User: The target is a lamin tail domain-containing protein from Paenibacillus.

Target sequence: MGNIPIDSGDPTDAVEGALYIAGAIVKPGQEDRAAEESVTLLNASDRPIDLAGWSIANKAKRKFLLGQTILPGQYLTIPIAQGTAGAEFFRNKGDIITLLNADGLKVHGVSYTQRQVRSGWTIKF

Starting minibinder: SAANRRLYFRGADFEQLMELIVVLIRRLRRRGIPARPYLIEIRVADTAADYRAWIARMRGLLADDPDGQRTADEFERFVAEPEQ

Computed backbone of the complex, before any changes:
Amino acid sequence: MGNIPIDSGDPTDAVEGALYIAGAIVKPGQEDRAAEESVTLLNASDRPIDLAGWSIANKAKRKFLLGQTILPGQYLTIPIAQGTAGAEFFRNKGDIITLLNADGLKVHGVSYTQRQVRSGWTIKF
Amino acid sequence: SAANRRLYFRGADFEQLMELIVVLIRRLRRRGIPARPYLIEIRVADTAADYRAWIARMRGLLADDPDGQRTADEFERFVAEPEQ
């Protein structure tokens, strides 16, 4: 029997269950707003969510710390900056993107395939 | 058609779409309408038909809201037939 954490995102959970990965740019383009890898989060709850200590993880389990507050019903696009060289956080061949709360628990997870990847375009989840 | 099975967005277009969604959701909340079911609905939407069904629902819920209707008009342009 699988105790899969995926269903822990049930809306009846704490307010954190209302935060979603709405989109991601996983391969940068030339346009200014698409020049970096990024994720876009949506707060579907009626309360602000402070992302201090939260993180975005990839399939390789590398983490990118978050820190901003998302107001109720607000989206937030967060650049995933990995230093000067623009090191890839998300793989072009496909990856898993996981939103972890401050306790390291999964709030939402999405995946994409190589066919979904376009330079400078957002994948919507 | 198969061409509309999943929509893709340039970064600026996606951000504009998200802003329109946030505006519509805020207007639902001002009317005391629980927003979460509609946020979930748009989250799982993949095709132009899904987006059009969602926006039709928003128009109904915001029937007395002219600014909400104008926001819905802008939203529909993102899912309209592409320019040549």
């Amino acid at each position: 029997m699988g105790n899969i954490p995926i269903d822990s995102g049930d809306p009846t959970d704490a307010v954190e269950g209302a935060l979603y990965i709405a989109g991601a740019i996983v391969k940068p383009g030339q346009e200014d707003r698409a020049a970096e890898e990024s994720v876009t989060l949506l707060n579907a709850s009626d309360r602000p969510i402070d992302l201090a200590g939260w993180s975005i993880a990839n399939k390789a389990k590398r983490k990118f710390l978050l820190g901003q507050t998302i107001l109720p019903g607000q989206y937030l696009t967060i650049p995933i900056a990995q230093g000067t060289a623009g090191a890839e956080f998300f793989r072009n061949k496909g990856d898993i993107i996981t939103l972890l709360n401050a306790d390291g628990l999964k709030v939402h997870g999405v995946s994409y395939t190589q066919r979904q990847v376009r330079s400078g375009w957002t994948i919507k989840f | 058609s198969a061409a509309n099975r999943r929509l893709y967005f340039r970064g600026a277009d996606f951000e504009q779409l998200m802003e329109l969604i946030v505006v519509l959701i805020r207007r639902l909340r001002r009317r005391g309408i629980p927003a979460r079911p509609y946020l979930i609905e748009i989250r799982v939407a993949d095709t132009a038909a899904d987006y059009r069904a969602w926006i039709a629902r928003m128009r109904g819920l915001l029937a007395d809201d002219p600014d909400g209707q104008r926001t819905a008009d802008e939203f529909e342009r993102f899912v309209a037939e592409p320019e040549q």

Model: All structures and outcomes here are computed predictions, untested by experiment.

User: In the model, does Phe9Leu+Met18Phe tighten or loosen the complex?

Model: It loosens the modelled complex, so both substitutions are dropped. Binder loop position 9 loses its backbone hydrogen bond with target Thr122 and its packing on Lys124. In helix 1, Phe18 keeps target Tyr75 but trades Leu42 for Thr40. Either change could be responsible.

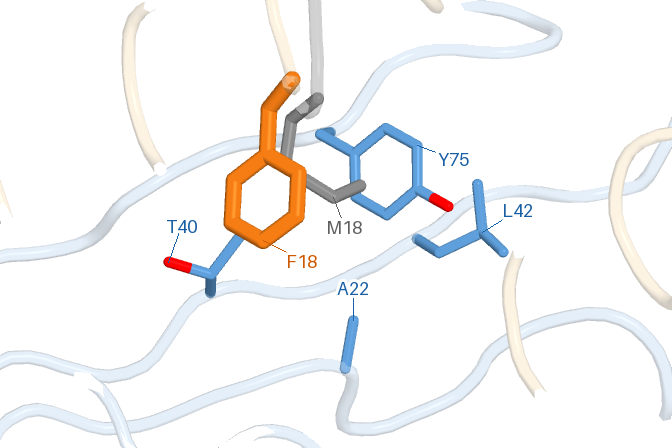
Met18Phe near target Thr40, Leu42 and Tyr75, with the old side chain gray, the new orange and target residues blue. Only one of the repeated predictions is pictured each time, with dashes for its possible hydrogen bonds; the text goes by what most predictions agree on, which may be fewer bonds.

User: Would Ile40Tyr tighten or loosen the grip?

Model: Neither, the prediction suggests, so Ile40 stays. From the binder's helix 2, it only grazes target Tyr20, and the larger tyrosine finds no lasting partner.

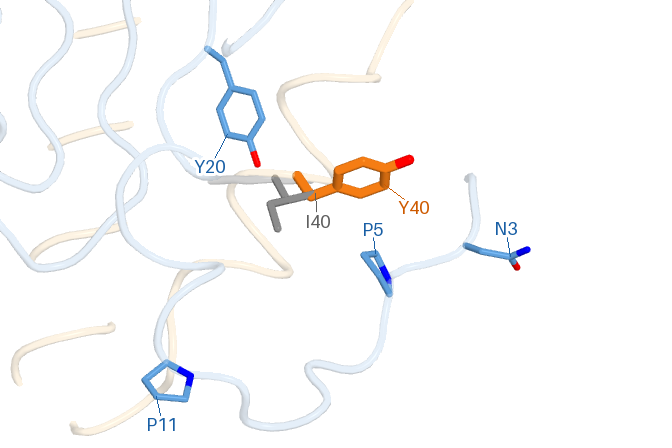
Ile40Tyr near target Pro11 and Tyr20.

User: Suppose Leu39Met is introduced. What happens to binding?

Model: Little change is predicted, and Leu39 remains. Both side chains rest against target Leu42 and Ala44 from helix 2, with methionine also reaching Gly73. This greasy patch seems to accept either hydrophobic residue.

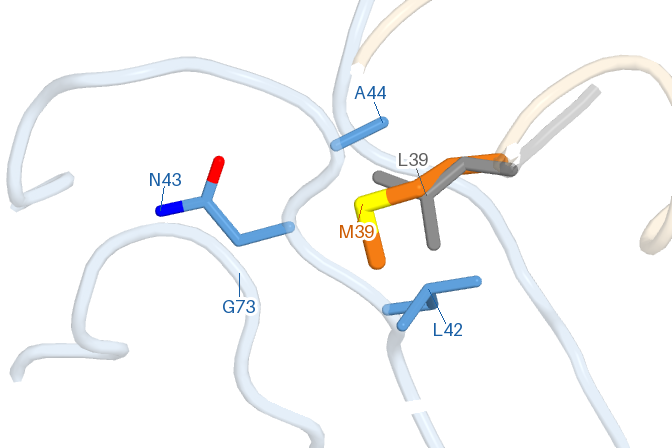
Leu39Met near target Leu42, Ala44 and Gly73.

User: Is the Phe14Gln variant predicted to bind more strongly?

Model: No, it appears to bind more weakly and is set aside. The binder's Phe14, in helix 1, lies against target Ala22, Gly23, Thr40, Thr122 and Lys124. Glutamine keeps only Thr122, probably because a slim polar chain cannot cover that surface as a flat ring does.

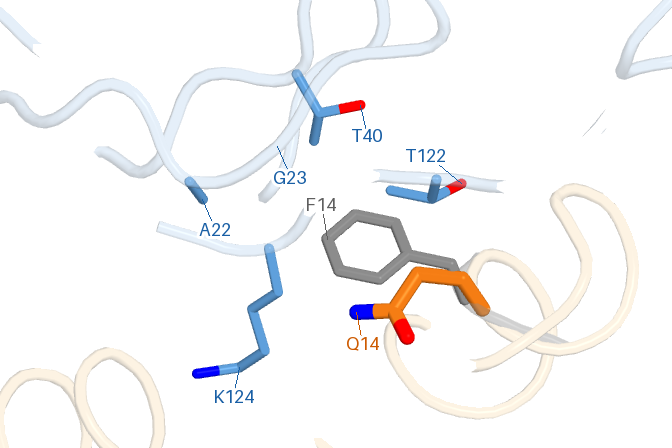
Phe14Gln near target Ala22, Gly23, Thr40, Thr122 and Lys124.

User: Does Tyr8Glu tighten or loosen the modelled complex?

Model: It tightens the predicted complex, giving a new best design so far. The binder's loop residue Tyr8 leans on target Gln116 and Trp121. Glutamate retains Trp121 and forms a salt bridge with target Arg118. That charge pairing plausibly helps, though the binder also shifts position and other contacts change.

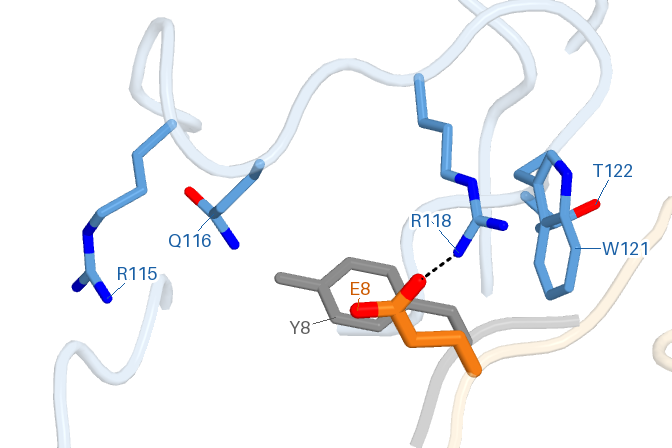
Tyr8Glu near target Gln116, Arg118 and Trp121.

User: With Glu8 in place, would Ala12Leu+Glu19Thr tighten or loosen the grip?

Model: Loosen it, by prediction, so neither is kept. In helix 1, Ala12 sits against target Arg33, which leucine merely brushes, while position 19 trades packing on target Tyr75 for a hydrogen bond to it. Binder Glu15 also loses its links to target Arg33 and Thr77. The two substitutions' effects cannot be separated.

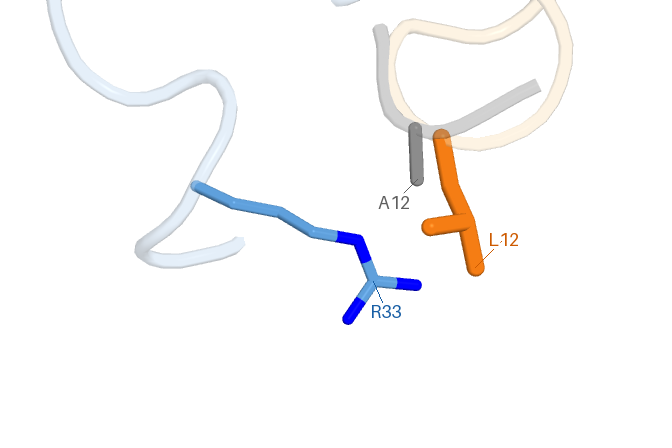
Ala12Leu near target Arg33.

User: Suppose the binder takes Phe14Leu+Ile42Trp. What happens?

Model: Predicted binding weakens greatly, and the pair is discarded. Of the phenylalanine's partners, Leu14 holds only target Thr122. Trp42, in helix 2, preserves a backbone hydrogen bond with target Lys124 and adds packing there. The earlier glutamine result makes the missing ring a suspect, but tryptophan may contribute too.

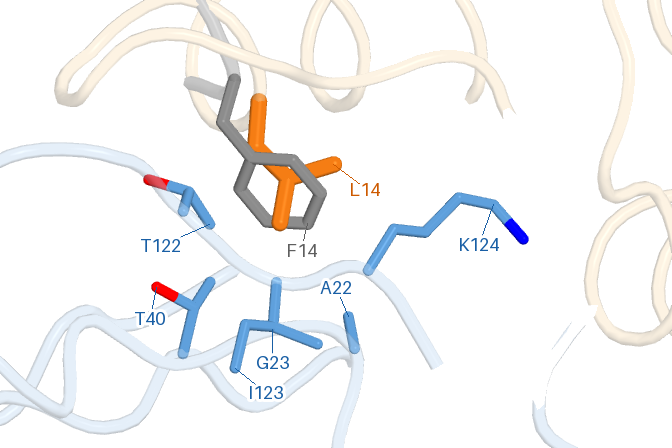
Phe14Leu near target Ala22, Gly23, Thr40, Thr122 and Lys124.

User: Is the Val22Ala variant predicted to bind more strongly?

Model: No, it appears comparable, so Val22 stays. This helix 1 valine meets target Gly73, whereas alanine only skims Gly73 and Tyr75. The contact seems to matter little in this design.

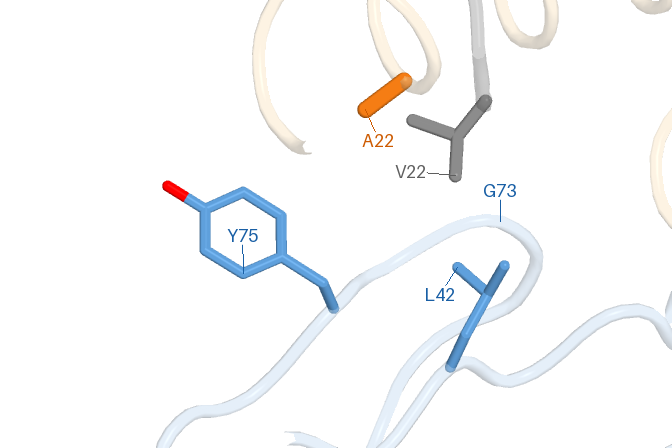
Val22Ala near target Gly73 and Tyr75.

User: In the model, does Phe9Met tighten or loosen the complex?

Model: Neither; the modelled grip is about the same despite a shift in the binder's placement, and Phe9 is retained. Both residues make the backbone hydrogen bond with target Thr122, which evidently needs no aromatic ring.

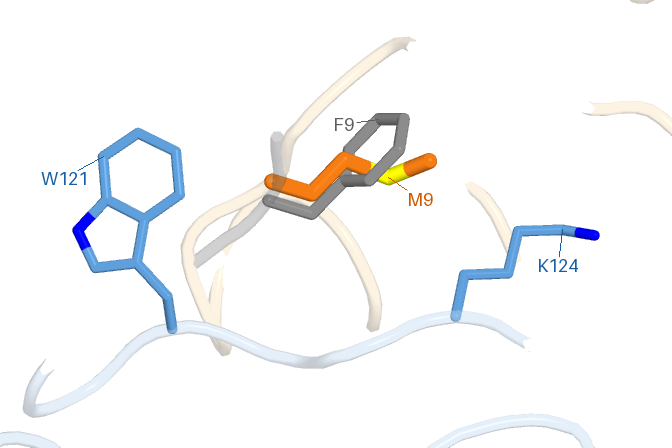
Phe9Met near target Trp121 and Lys124.

User: Would Phe14Ile tighten or loosen the grip?

Model: It is expected to loosen it, so Phe14 stays. Isoleucine reaches target Thr40, Thr122 and Lys124 but misses Ala22 and Gly23. Being hydrophobic is apparently not enough here, and the ring's breadth probably matters.

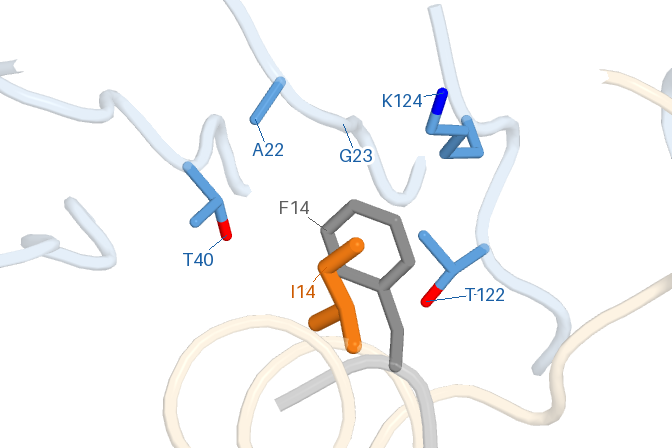
Phe14Ile near target Ala22, Gly23, Thr40, Thr122 and Lys124.

User: Suppose Ile21Val+Asp46Arg is introduced. What happens to binding?

Model: It is predicted to improve, and both join the best design so far. In helix 1, Val21 meets target Tyr75, where isoleucine has no stable partner. Binder loop position 46 makes no steady contact before or after. The binder resettles, and its Arg6 gains a hydrogen bond to the backbone of target Lys124. Neither substitution can be credited alone.

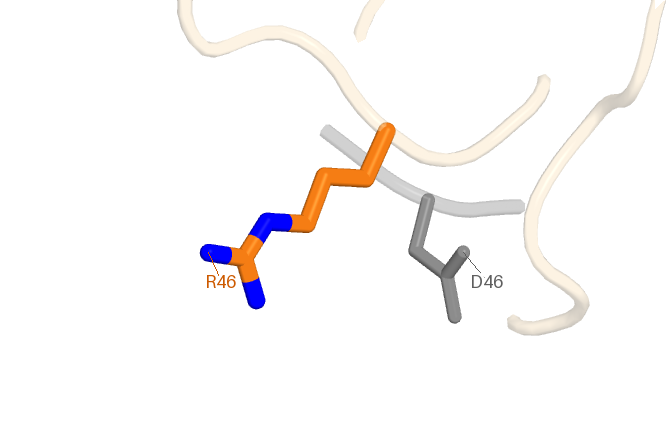
Asp46Arg, with no target residue close enough to draw.

User: Is the Met18Tyr+Arg43Val variant predicted to bind more strongly?

Model: No, it appears weaker, and both are left behind. Tyr18 keeps target Tyr75 and reaches Lys124, while binder Tyr51 loses its contact with that lysine, perhaps through crowding. In helix 2, Val43 keeps arginine's packing on target Tyr20 and Leu42 and its backbone bond with Lys124, though removing the charge could still matter.

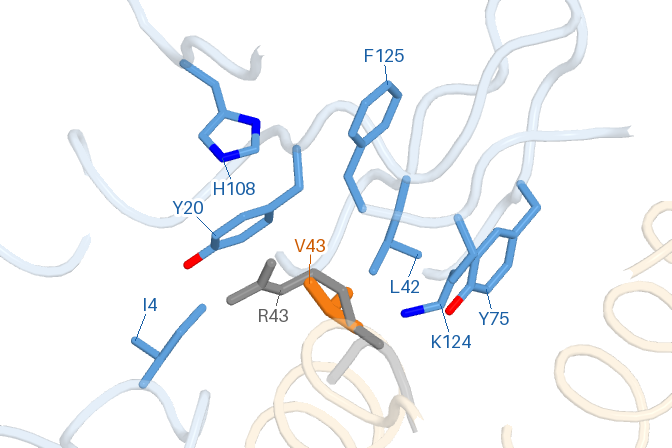
Arg43Val near target Tyr20, Leu42 and Lys124.

User: Does Glu15Lys tighten or loosen the modelled complex?

Model: Neither; the prediction barely moves, and Glu15 remains. Reversing this helix 1 charge removes a salt bridge with target Arg33 and leaves lysine without a regular partner, so the bridge seems dispensable.

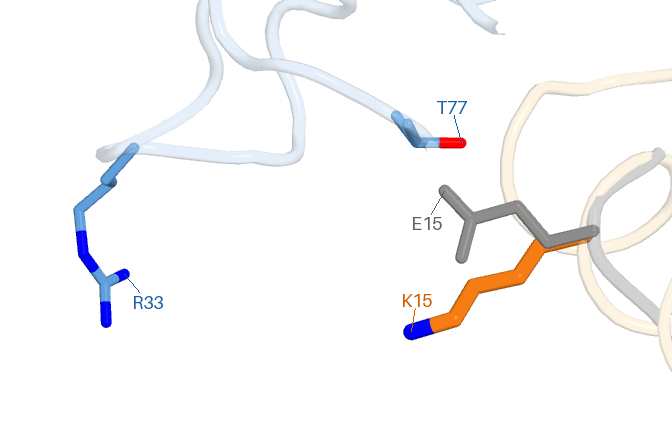
Glu15Lys near target Arg33 and Thr77.

User: Would Phe9Asn tighten or loosen the grip?

Model: Loosen it, in the model, so it is not adopted. The backbone bond with target Thr122 survives, but binder Arg6 loses its bond to target Lys124. Since methionine is tolerated, a sizeable nonpolar side chain may help hold this loop in place.

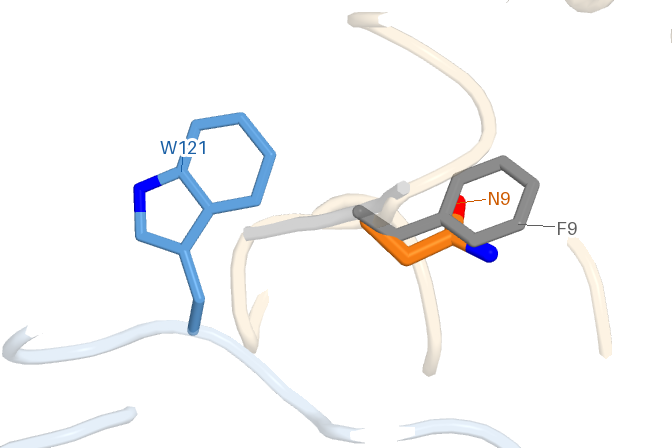
Phe9Asn near target Trp121.

User: Suppose Met18Thr is introduced. What happens to binding?

Model: Predicted binding improves, making this the best design so far. Threonine touches target Tyr75 just as methionine does, while binder Val22 gains packing on Tyr75 and binder Arg36 a hydrogen bond to target Tyr20. A shorter side chain may let the helices seat better, consistent with the poorer pairs containing Phe18 or Tyr18.

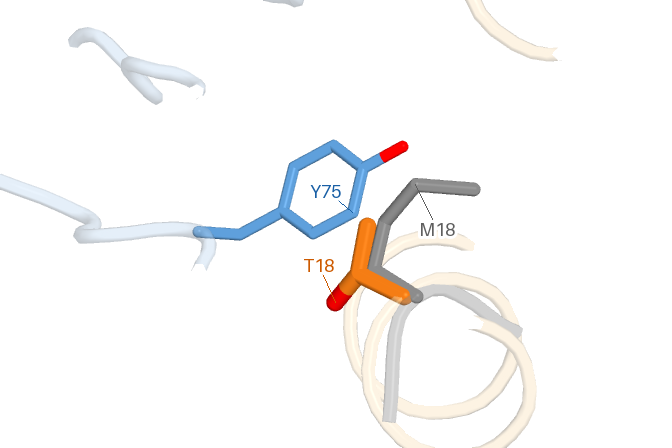
Met18Thr near target Tyr75.

User: Is the Glu15Gln variant predicted to bind more strongly?

Model: No, it appears comparable, so Glu15 stays. Glutamine rests against target Arg33 without the salt bridge, and binder Glu19 pairs with that arginine instead. As with lysine, the charge at position 15 seems unimportant.

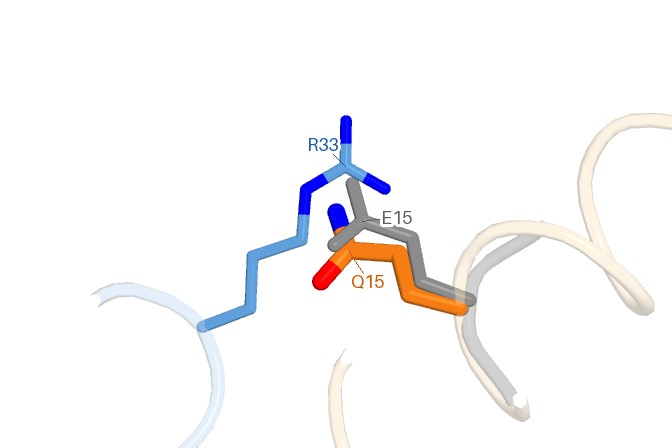
Glu15Gln near target Arg33.

User: Which design is best overall?

Model: The one carrying Tyr8Glu+Met18Thr+Ile21Val+Asp46Arg, which is predicted to bind far better than the start, with a confidently modelled interface.

Its sequence: SAANRRLEFRGADFEQLTELVVVLIRRLRRRGIPARPYLIEIRVARTAADYRAWIARMRGLLADDPDGQRTADEFERFVAEPEQ

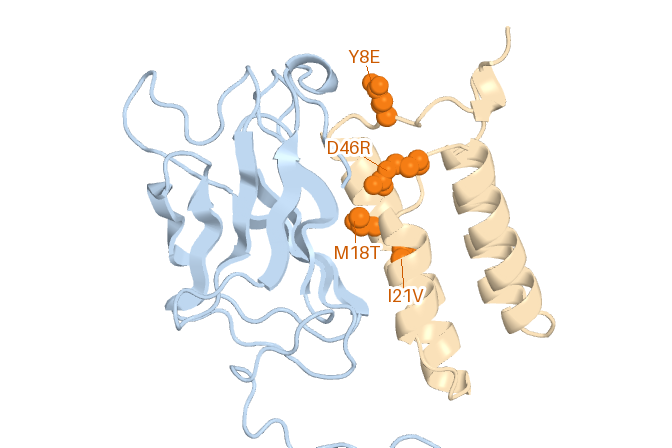
The final complex, with the target pale blue, the binder pale orange and substituted side chains as orange spheres.

User: What does this target want from a binder?

Model: The predictions favor a broad aromatic ring at binder position 14, against target Ala22, Thr40, Thr122 and Lys124. They favor an acid at 8, facing target Arg118, and a compact residue at 18, which meets target Tyr75 alongside binder Val21 and Val22. Phenylalanine or methionine suits position 9, and leucine or methionine suits 39, over target Leu42 and Ala44.

Backbone hydrogen bonds tie the binder to target Gly120, Thr122 and Lys124. Binder Arg29 pairs with target Asp46 and binder Arg36 bonds to target Tyr20, although neither arginine is varied in these rounds.

The predictions argue against replacing Phe14 with a smaller or polar residue, against asparagine at 9 and, less certainly, against bulky rings at 18. Position 15 tolerates different charges, and extra bulk at 40 brings no predicted gain.